The starting design is a 65-residue minibinder modelled against the zinc-binding region of a cytidine and deoxycytidylate deaminase from Actinomycetes.

Target sequence: MTTTPASPNQSPDPGRPQHGTDDDLLPYLRQALDLATANAEAGQLPFAAVVVRDGQVLGTGVNTAGRDSDPIAHAEVEAVRDACRKLGDGNLAGAVVVSSCEPCAMCHTAALVAGAARIVYAAPKEYVPDFDGTPRPDLTRLQGILRDAAPETVEHQPTPGAREPFERYLAVVASKGEGR

Starting binder: SFFFFSSKSLYKNLDYEYVKKIIEFLEEELKQVEESGDPDPEYIPILKEMIEMYKDYQEEVFGDD

This is the structural model for those sequences.
Amino acid sequence: MTTTPASPNQSPDPGRPQHGTDDDLLPYLRQALDLATANAEAGQLPFAAVVVRDGQVLGTGVNTAGRDSDPIAHAEVEAVRDACRKLGDGNLAGAVVVSSCEPCAMCHTAALVAGAARIVYAAPKEYVPDFDGTPRPDLTRLQGILRDAAPETVEHQPTPGAREPFERYLAVVASKGEGR
Amino acid sequence: SFFFFSSKSLYKNLDYEYVKKIIEFLEEELKQVEESGDPDPEYIPILKEMIEMYKDYQEEVFGDD
Repeated sequence: MTTTPASPNQSPDPGRPQHGTDDDLLPYLRQALDLATANAEAGQLPFAAVVVRDGQVLGTGVNTAGRDSDPIAHAEVEAVRDACRKLGDGNLAGAVVVSSCEPCAMCHTAALVAGAARIVYAAPKEYVPDFDGTPRPDLTRLQGILRDAAPETVEHQPTPGAREPFERYLAVVASKGEGR
Repeated sequence: SFFFFSSKSLYKNLDYEYVKKIIEFLEEELKQVEESGDPDPEYIPILKEMIEMYKDYQEEVFGDD
């Protein structure tokens, strides 16, 4: 299936450059969702990300905060670290961080300081269910500050199956929690 | 031509005043949380990590201030 003619400049998209293979990020969004689902099957929080540049995946990450007792081991941070290690370079200029879910303020920061062009995510944060009743930190104020300062660096791209990682995680946790 | 500097800066989209302002906000927030005795064990590590990320960026991109 080709989506060729989005090229007509009917929406005067001004000097915003297209990047990659015409911004076809759907395969990477699906990859992030598949990685998040696999992470959920392993009993970890259902979040994943990939870093893409010029049609190539430079790095991947999943949330390991629970497994590693590390509150900063979020998927996007891990993906950025993985890409930088593989490149031997802390500069991801031109890359896109493709996330299974809307990034938190720390993850947004990690992408920005690494020089990624933007973050694109499949699932808005409203899809995130209440996991097992454990409170998550409320980063809304910090996220608002970042969005005001760098307003066009985070973009939602609706993606089929965006809820699947959350549904899988809840199913796994419920099956394990039956004994307590 | 001096285009080299703009291409690196363009990809990061963070200018000097923005980074300085964000660091100031984050450090003030951290101070208030530590003084209040906030029991959230994940918020403080996240704030500290964000501050470190921006300070590393500041040093890398703008040099030592």

The binder's second helix makes most of the contacts, laying Ile46, Met50, Met53, Tyr54 and Tyr57 along a largely nonpolar target surface that includes Met106, Thr109, Val113 and Leu139. Its first helix reaches the target's Leu142 and Ala149. Salt bridges join binder Glu29 to target Arg141 and binder Glu49 to target Arg81. All structures and outcomes here are computed, not measured, with each mutant judged by how a prediction model scores its interface.

## Mutant 1

Changing leucine 26 to methionine, aspartate 40 to glutamate and tyrosine 54 to proline is predicted to destabilize the complex greatly. The model finds no reliable placement for the mutant. Proline is the likeliest culprit: it tends to break helices and cannot replace Tyr54's hydrogen bond to target Thr109 or its broad packing on Val113 and Leu146.

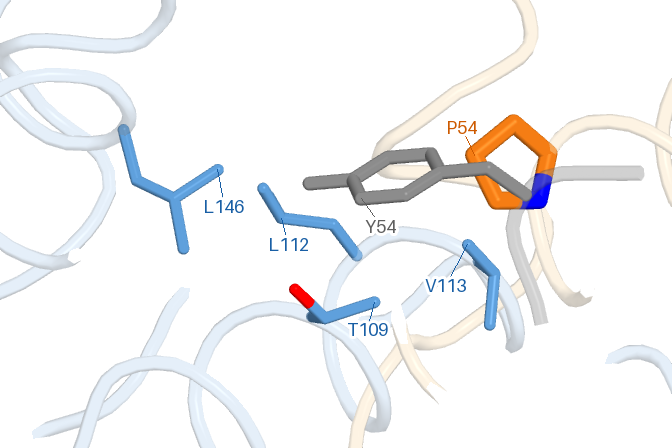
Tyrosine 54 to proline, laid onto the earlier pose near Thr109, Val113 and Leu146, with the old side chain gray, the new one orange and target residues blue. Here and below, any dashes link polar atoms that lie close in one sampled model; the text counts only contacts that most of the models share.

## Mutant 2

With leucine 14 to arginine, aspartate 40 to serine and isoleucine 46 to phenylalanine, the modelled interaction gets much weaker. The pose becomes uncertain. Arginine brings charge to a loop position that rested on target Leu112, while phenylalanine may not fit where Ile46 met target Met106 and Leu139.

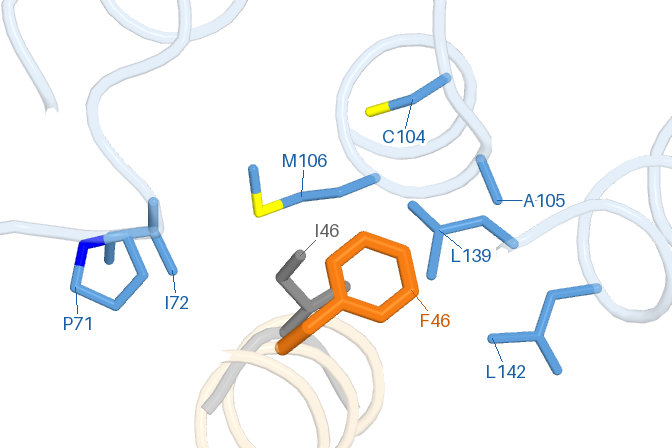
Isoleucine 46 to phenylalanine, laid onto the earlier pose near target Met106, Leu139 and Leu142.

## Mutant 3

Swapping glutamate 42 to leucine, isoleucine 46 to methionine and methionine 53 to leucine gives a mutant far inferior by the score. No dependable pose emerges. All three sit in the second helix, where Met53 spanned target Thr109, Ala110 and Val113. Positions 46 and 53 stay hydrophobic, so shape may matter, as may the lost charge at 42.

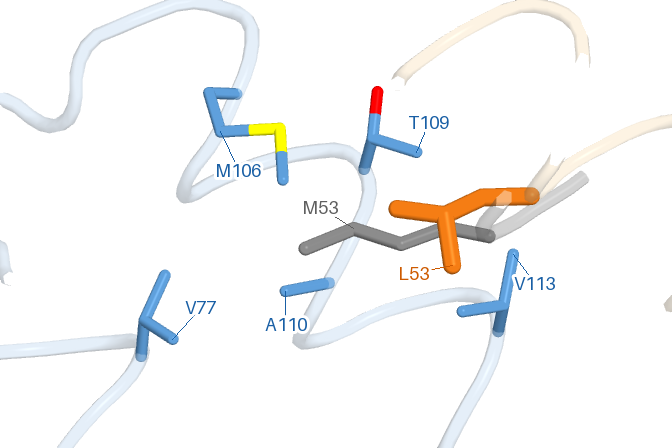
Methionine 53 to leucine, with target Thr109, Ala110 and Val113.

## Mutant 4

Together, leucine 14 to alanine and glutamate 42 to arginine are predicted to destabilize the complex severely. The model cannot settle on a placement. Alanine removes most of the side chain that touched target Leu112. Arginine reverses the charge beside target Pro71 and Pro137, possibly a poor match for the target's neighboring Arg136.

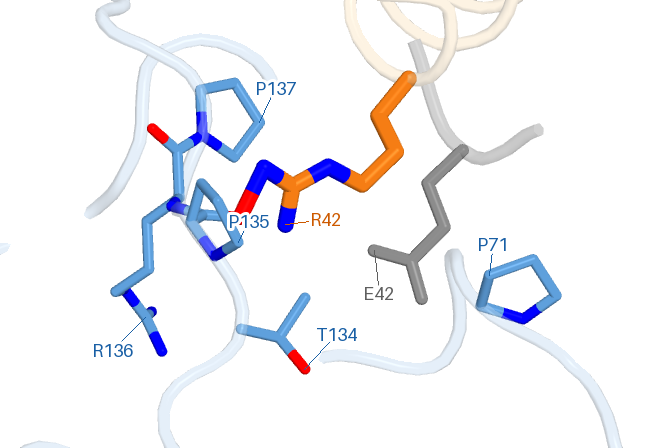
Glutamate 42 to arginine, with target Pro71, Arg136 and Pro137.

## Mutant 5

After tyrosine 11 to lysine and tyrosine 57 to arginine, the modelled interaction is far weaker. Again the pose is unreliable. Tyr11, in a loop, only grazed target Ala93 and Gly115, whereas Tyr57 lay against target Val113, a nonpolar partner that probably suits a ring better than a charge.

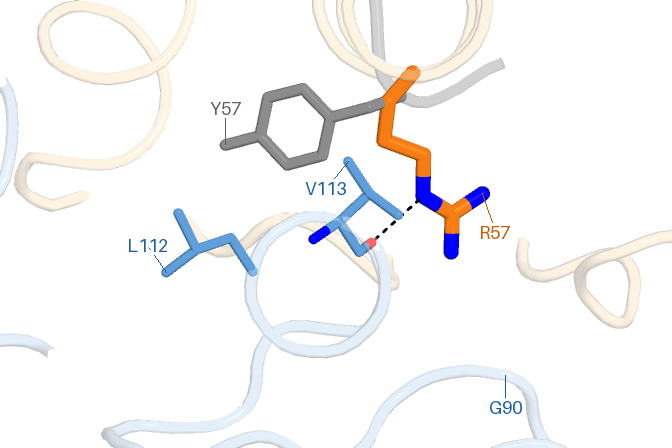
Tyrosine 57 to arginine, with target Leu112 and Val113.

## Mutant 6

The combination of leucine 14 to glutamine, proline 45 to alanine and glutamate 49 to aspartate is greatly inferior by the score. It has no trustworthy pose. The first two swaps alter nonpolar contacts with target Leu112 and Pro71, and the shorter acid may fall short of target Arg81. Their effects cannot be separated.

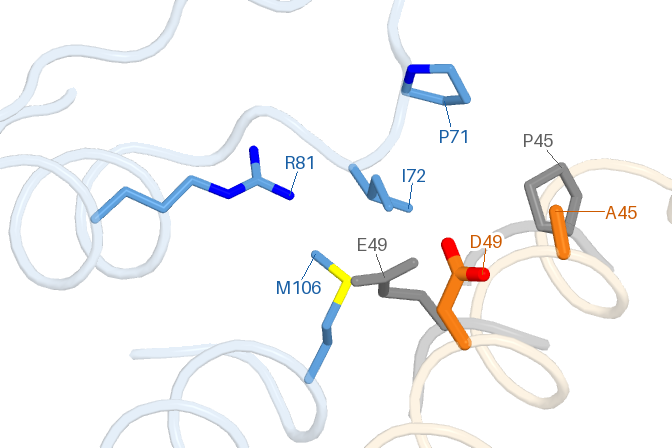
Glutamate 49 to aspartate and proline 45 to alanine, with target Pro71, Ile72 and Arg81.

## Mutant 7

Here proline 45 to isoleucine, isoleucine 46 to aspartate and tyrosine 57 to glutamine make the modelled interaction much weaker. The binder is not placed with any certainty. Aspartate would put a charge against target Met106 and Leu139, which is usually costly, and glutamine removes the ring from target Val113.

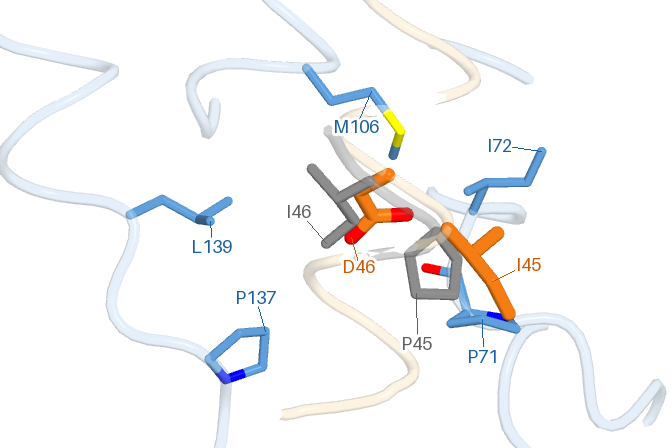
Isoleucine 46 to aspartate and proline 45 to isoleucine, laid onto the earlier pose near target Pro71, Met106 and Leu139.

## Mutant 8

Pairing leucine 47 to asparagine with methionine 53 to glutamine is predicted to destabilize the complex sharply. No convincing pose remains. Both put polar amides on the second helix's hydrophobic face, probably at the expense of packing on target Leu142, Ala110 and Val113. None of the mutants up to here is carried forward.

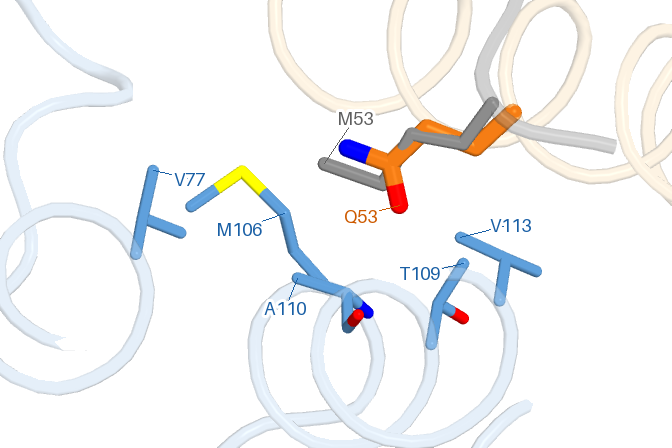
Methionine 53 to glutamine, with target Thr109, Ala110 and Val113.

## Mutant 9

With leucine 26 to glutamine and glutamate 49 to histidine, the mutant is inferior by the score. Gln26 only brushes target Leu142, which Leu26 packed against. His49 keeps the contacts with target Ile72 and Met106 but loses the salt bridge to Arg81. Either loss may contribute, and the starting design stays ahead.

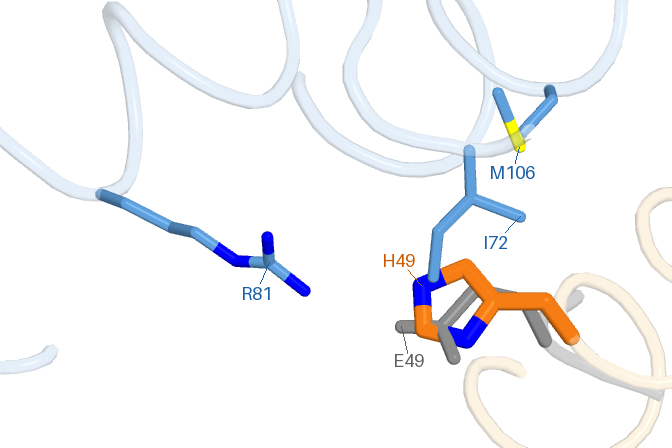
Glutamate 49 to histidine, with target Ile72, Arg81 and Met106.

## Mutant 10

Changing tyrosine 18 to phenylalanine, glutamate 29 to aspartate and glutamate 42 to aspartate is predicted to stabilize the complex. Each keeps its target partners: Phe18 has Ala149, Asp29 bridges to Arg141, and Asp42 meets Pro71 and Pro137. Binder Leu14 and Asp40 gain packing on target Val113 and Pro137, while binder Tyr54 leaves target Leu146. Trimmed side chains may seat better, though the contacts offer no clear explanation. This becomes the best design so far.

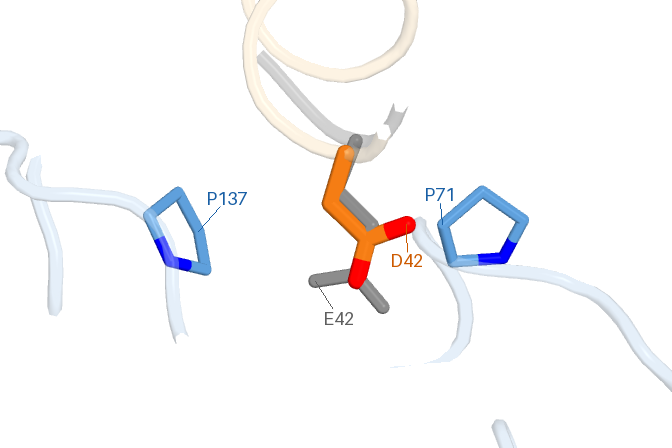
Glutamate 42 to aspartate, with target Pro71 and Pro137.

## Mutant 11

Adding aspartate 40 to asparagine and tyrosine 57 to arginine weakens the modelled interaction. Asn40, in the loop between the helices, gains a hydrogen bond to the backbone of target Arg136, and Arg57 still touches target Val113. However, the pose shifts, and binder Tyr43 loses target Leu142 as binder Leu26 picks it up. Both swaps are dropped.

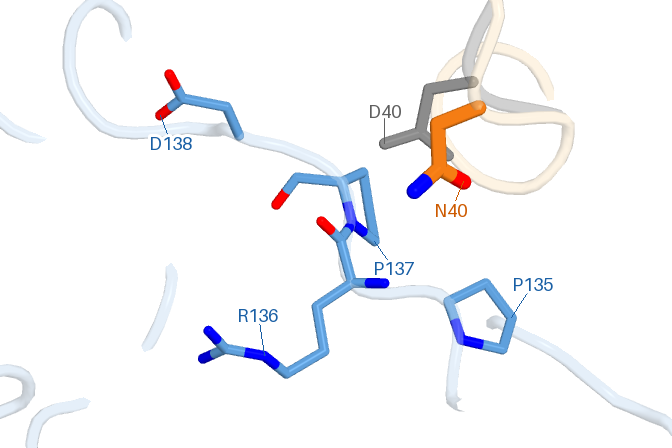
Aspartate 40 to asparagine, with the target stretch from Pro135 to Asp138.

## Mutant 12

Swapping phenylalanine 5 to tyrosine, serine 6 to leucine and tyrosine 57 to arginine leaves the mutant far inferior by the score. Positions 5 and 6, previously without steady contacts, now reach the target: Tyr5 meets Asp89, and Leu6 meets Val113 and Ala114. Meanwhile binder Leu14 and Met53 both lose target Val113, so the new contacts may displace more useful ones. The best design so far is unchanged.

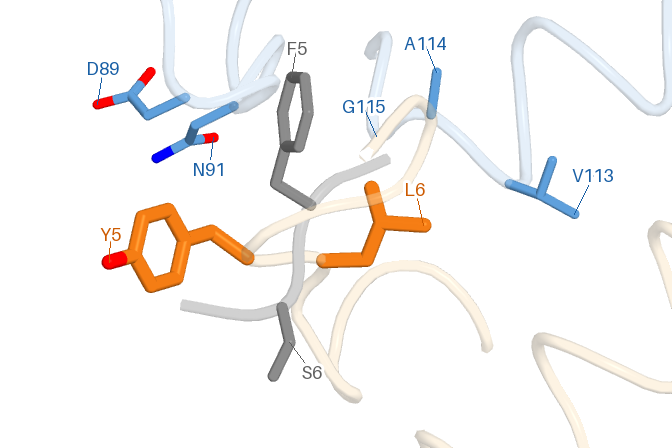
Serine 6 to leucine and phenylalanine 5 to tyrosine near target Asp89, Val113 and Ala114, with the old binder laid onto the new pose.

## Mutant 13

With leucine 26 to threonine and tyrosine 43 to glutamate, the modelled interaction gets stronger. Thr26 packs on target Leu142, which Leu26 was only skimming, while Glu43 gives up Leu142 but keeps target Pro137 and Leu139. Smaller side chains may let the first helix settle closer: its Phe18, Ile22 and Glu28 gain target Leu146, Ile145 and a salt bridge to Arg141, respectively. Although binder Leu14 and Met53 lose target Val113, this is now the best design so far.

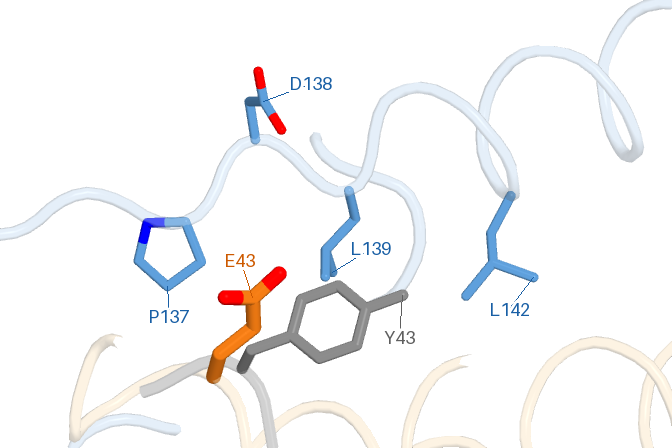
Tyrosine 43 to glutamate, with target Pro137, Leu139 and Leu142.

## Mutant 14

Making phenylalanine 3 to tyrosine, phenylalanine 5 to glutamine and aspartate 42 to isoleucine leaves the score about level. The first two have little or no target contact before or after. Ile42 keeps target Pro137 but loses Pro71, suggesting that an acid is not essential here. The swaps are not kept.

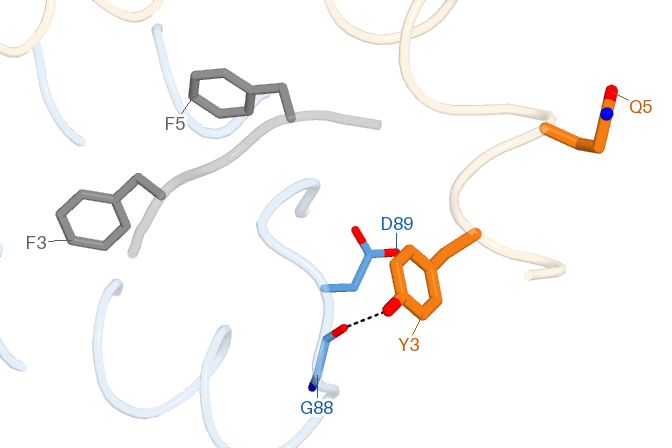
Phenylalanine 3 to tyrosine and phenylalanine 5 to glutamine near target Gly88 and Asp89, with the old binder laid onto the new pose.

## Mutant 15

The set of serine 6 to leucine, isoleucine 22 to methionine and aspartate 40 to asparagine is superior by the score. Leu6 merely grazes target Gly90, and Met22 trades target Ile145 for Leu146. Where Asp40 brushed the target loop, Asn40 hydrogen-bonds to the backbone of Pro135 and Arg136, plausibly because its amide can donate hydrogen bonds. Binder Glu43 also gains a bond to the backbone of target Asp138, and binder Phe18 reaches target Leu112. All three swaps join the best design so far.

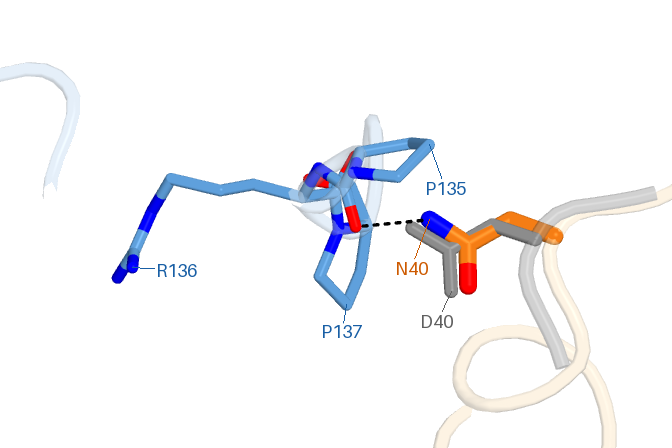
Aspartate 40 to asparagine, with target Pro135, Arg136 and Pro137.

## Mutant 16

Combining valine 33 to alanine, proline 41 to leucine and tyrosine 57 to arginine is predicted to destabilize the complex. Positions 33 and 41 make no lasting target contact, though they could affect the binder's shape. Arg57 hardly reaches target Val113, and binder Glu43 loses its bond to target Asp138. The mutant is set aside, like every earlier one that replaces Tyr57.

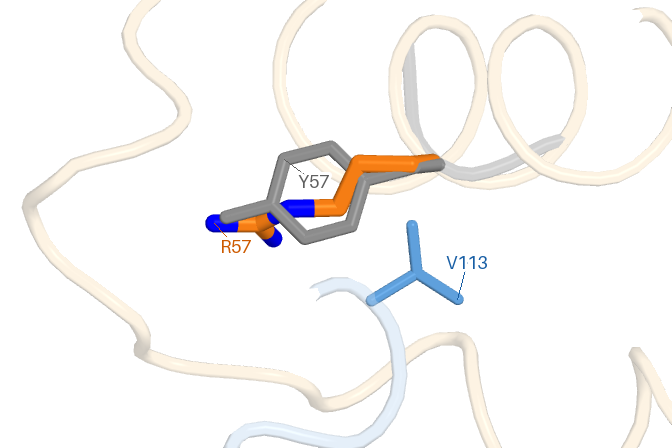
Tyrosine 57 to arginine, with target Val113.

## Mutant 17

After phenylalanine 5 to tyrosine, glutamate 49 to alanine and glutamate 60 to valine, the modelled interaction is essentially unchanged. Ala49 keeps target Ile72 but loses Met106, and Val60 stays clear of the target. New hydrogen bonds from Tyr5's backbone and binder Asn13 to the backbone of target Gly90 and Leu112 may compensate. Nothing is carried forward.

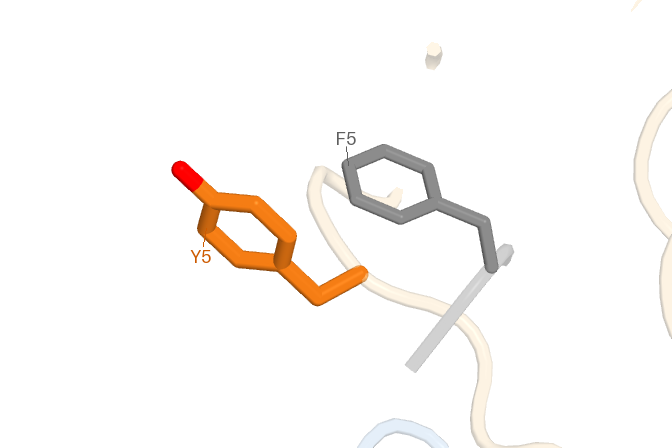
Phenylalanine 5 to tyrosine, with no target residue close enough to be drawn.

## Mutant 18

With threonine 26 to methionine, aspartate 42 to arginine and isoleucine 46 to leucine, the modelled interaction gets far weaker. Met26 and Leu46 keep the same target partners, but Arg42 leaves target Pro71 for Thr134 and Pro137, ending up near the positively charged Arg136. Repulsion is a plausible cause. Binder Phe18 also loses target Leu112, and binder Glu28 its bridge to target Arg141.

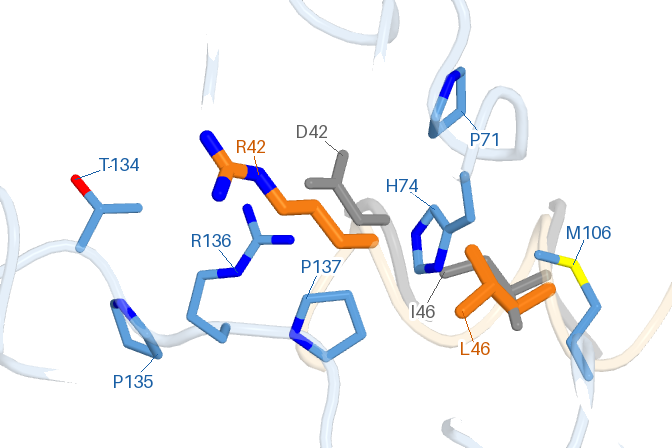
Isoleucine 46 to leucine and aspartate 42 to arginine, with target Pro71, Met106, Arg136 and Leu139.

## The resulting design

Mutant 15 is the overall best, carrying the swaps from mutants 10, 13 and 15. It is far superior to the start by the score, and its interface is predicted with confidence.

Final binder: SFFFFLSKSLYKNLDYEFVKKMIEFTEEDLKQVEESGDPNPDEIPILKEMIEMYKDYQEEVFGDD

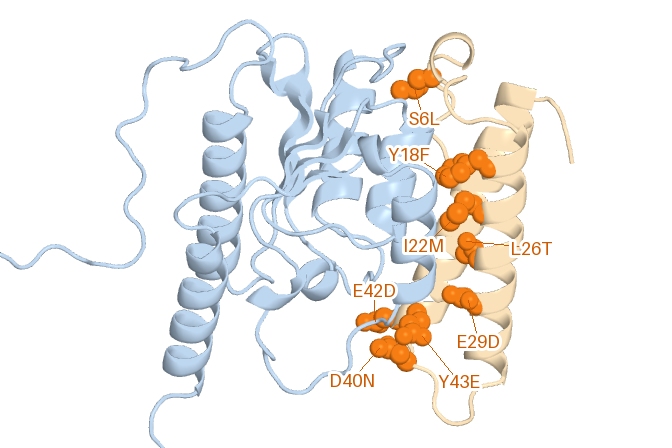
The whole final complex, with the target pale blue, the binder pale orange and side chains that differ from the start as orange spheres.

## What this target wants

The predictions favor a hydrophobic second helix, with binder Ile46, Leu47, Met50, Met53, Tyr54 and Tyr57 covering target Met106, Thr109, Ala110, Val113, Leu139 and Leu142, and with Tyr54 hydrogen-bonding to Thr109. Binder Leu14, Phe18 and Met22 extend this cover to target Leu112, Leu146 and Ala149, while a compact threonine at 26 suits target Leu142.

At the polar edge, they favor acids at binder positions 28 and 29 for target Arg141, and Asn40 and Glu43 for the backbone of the target loop from Pro135 to Asp138. Binder positions 5 and 49 appear more tolerant.

The predictions argue against arginine at binder position 42, proline at 54, and replacing Leu14, Ile46, Met53 or Tyr57, even with similar hydrophobic residues at 46 and 53. Because swaps always come in groups, these preferences are inferences from combinations.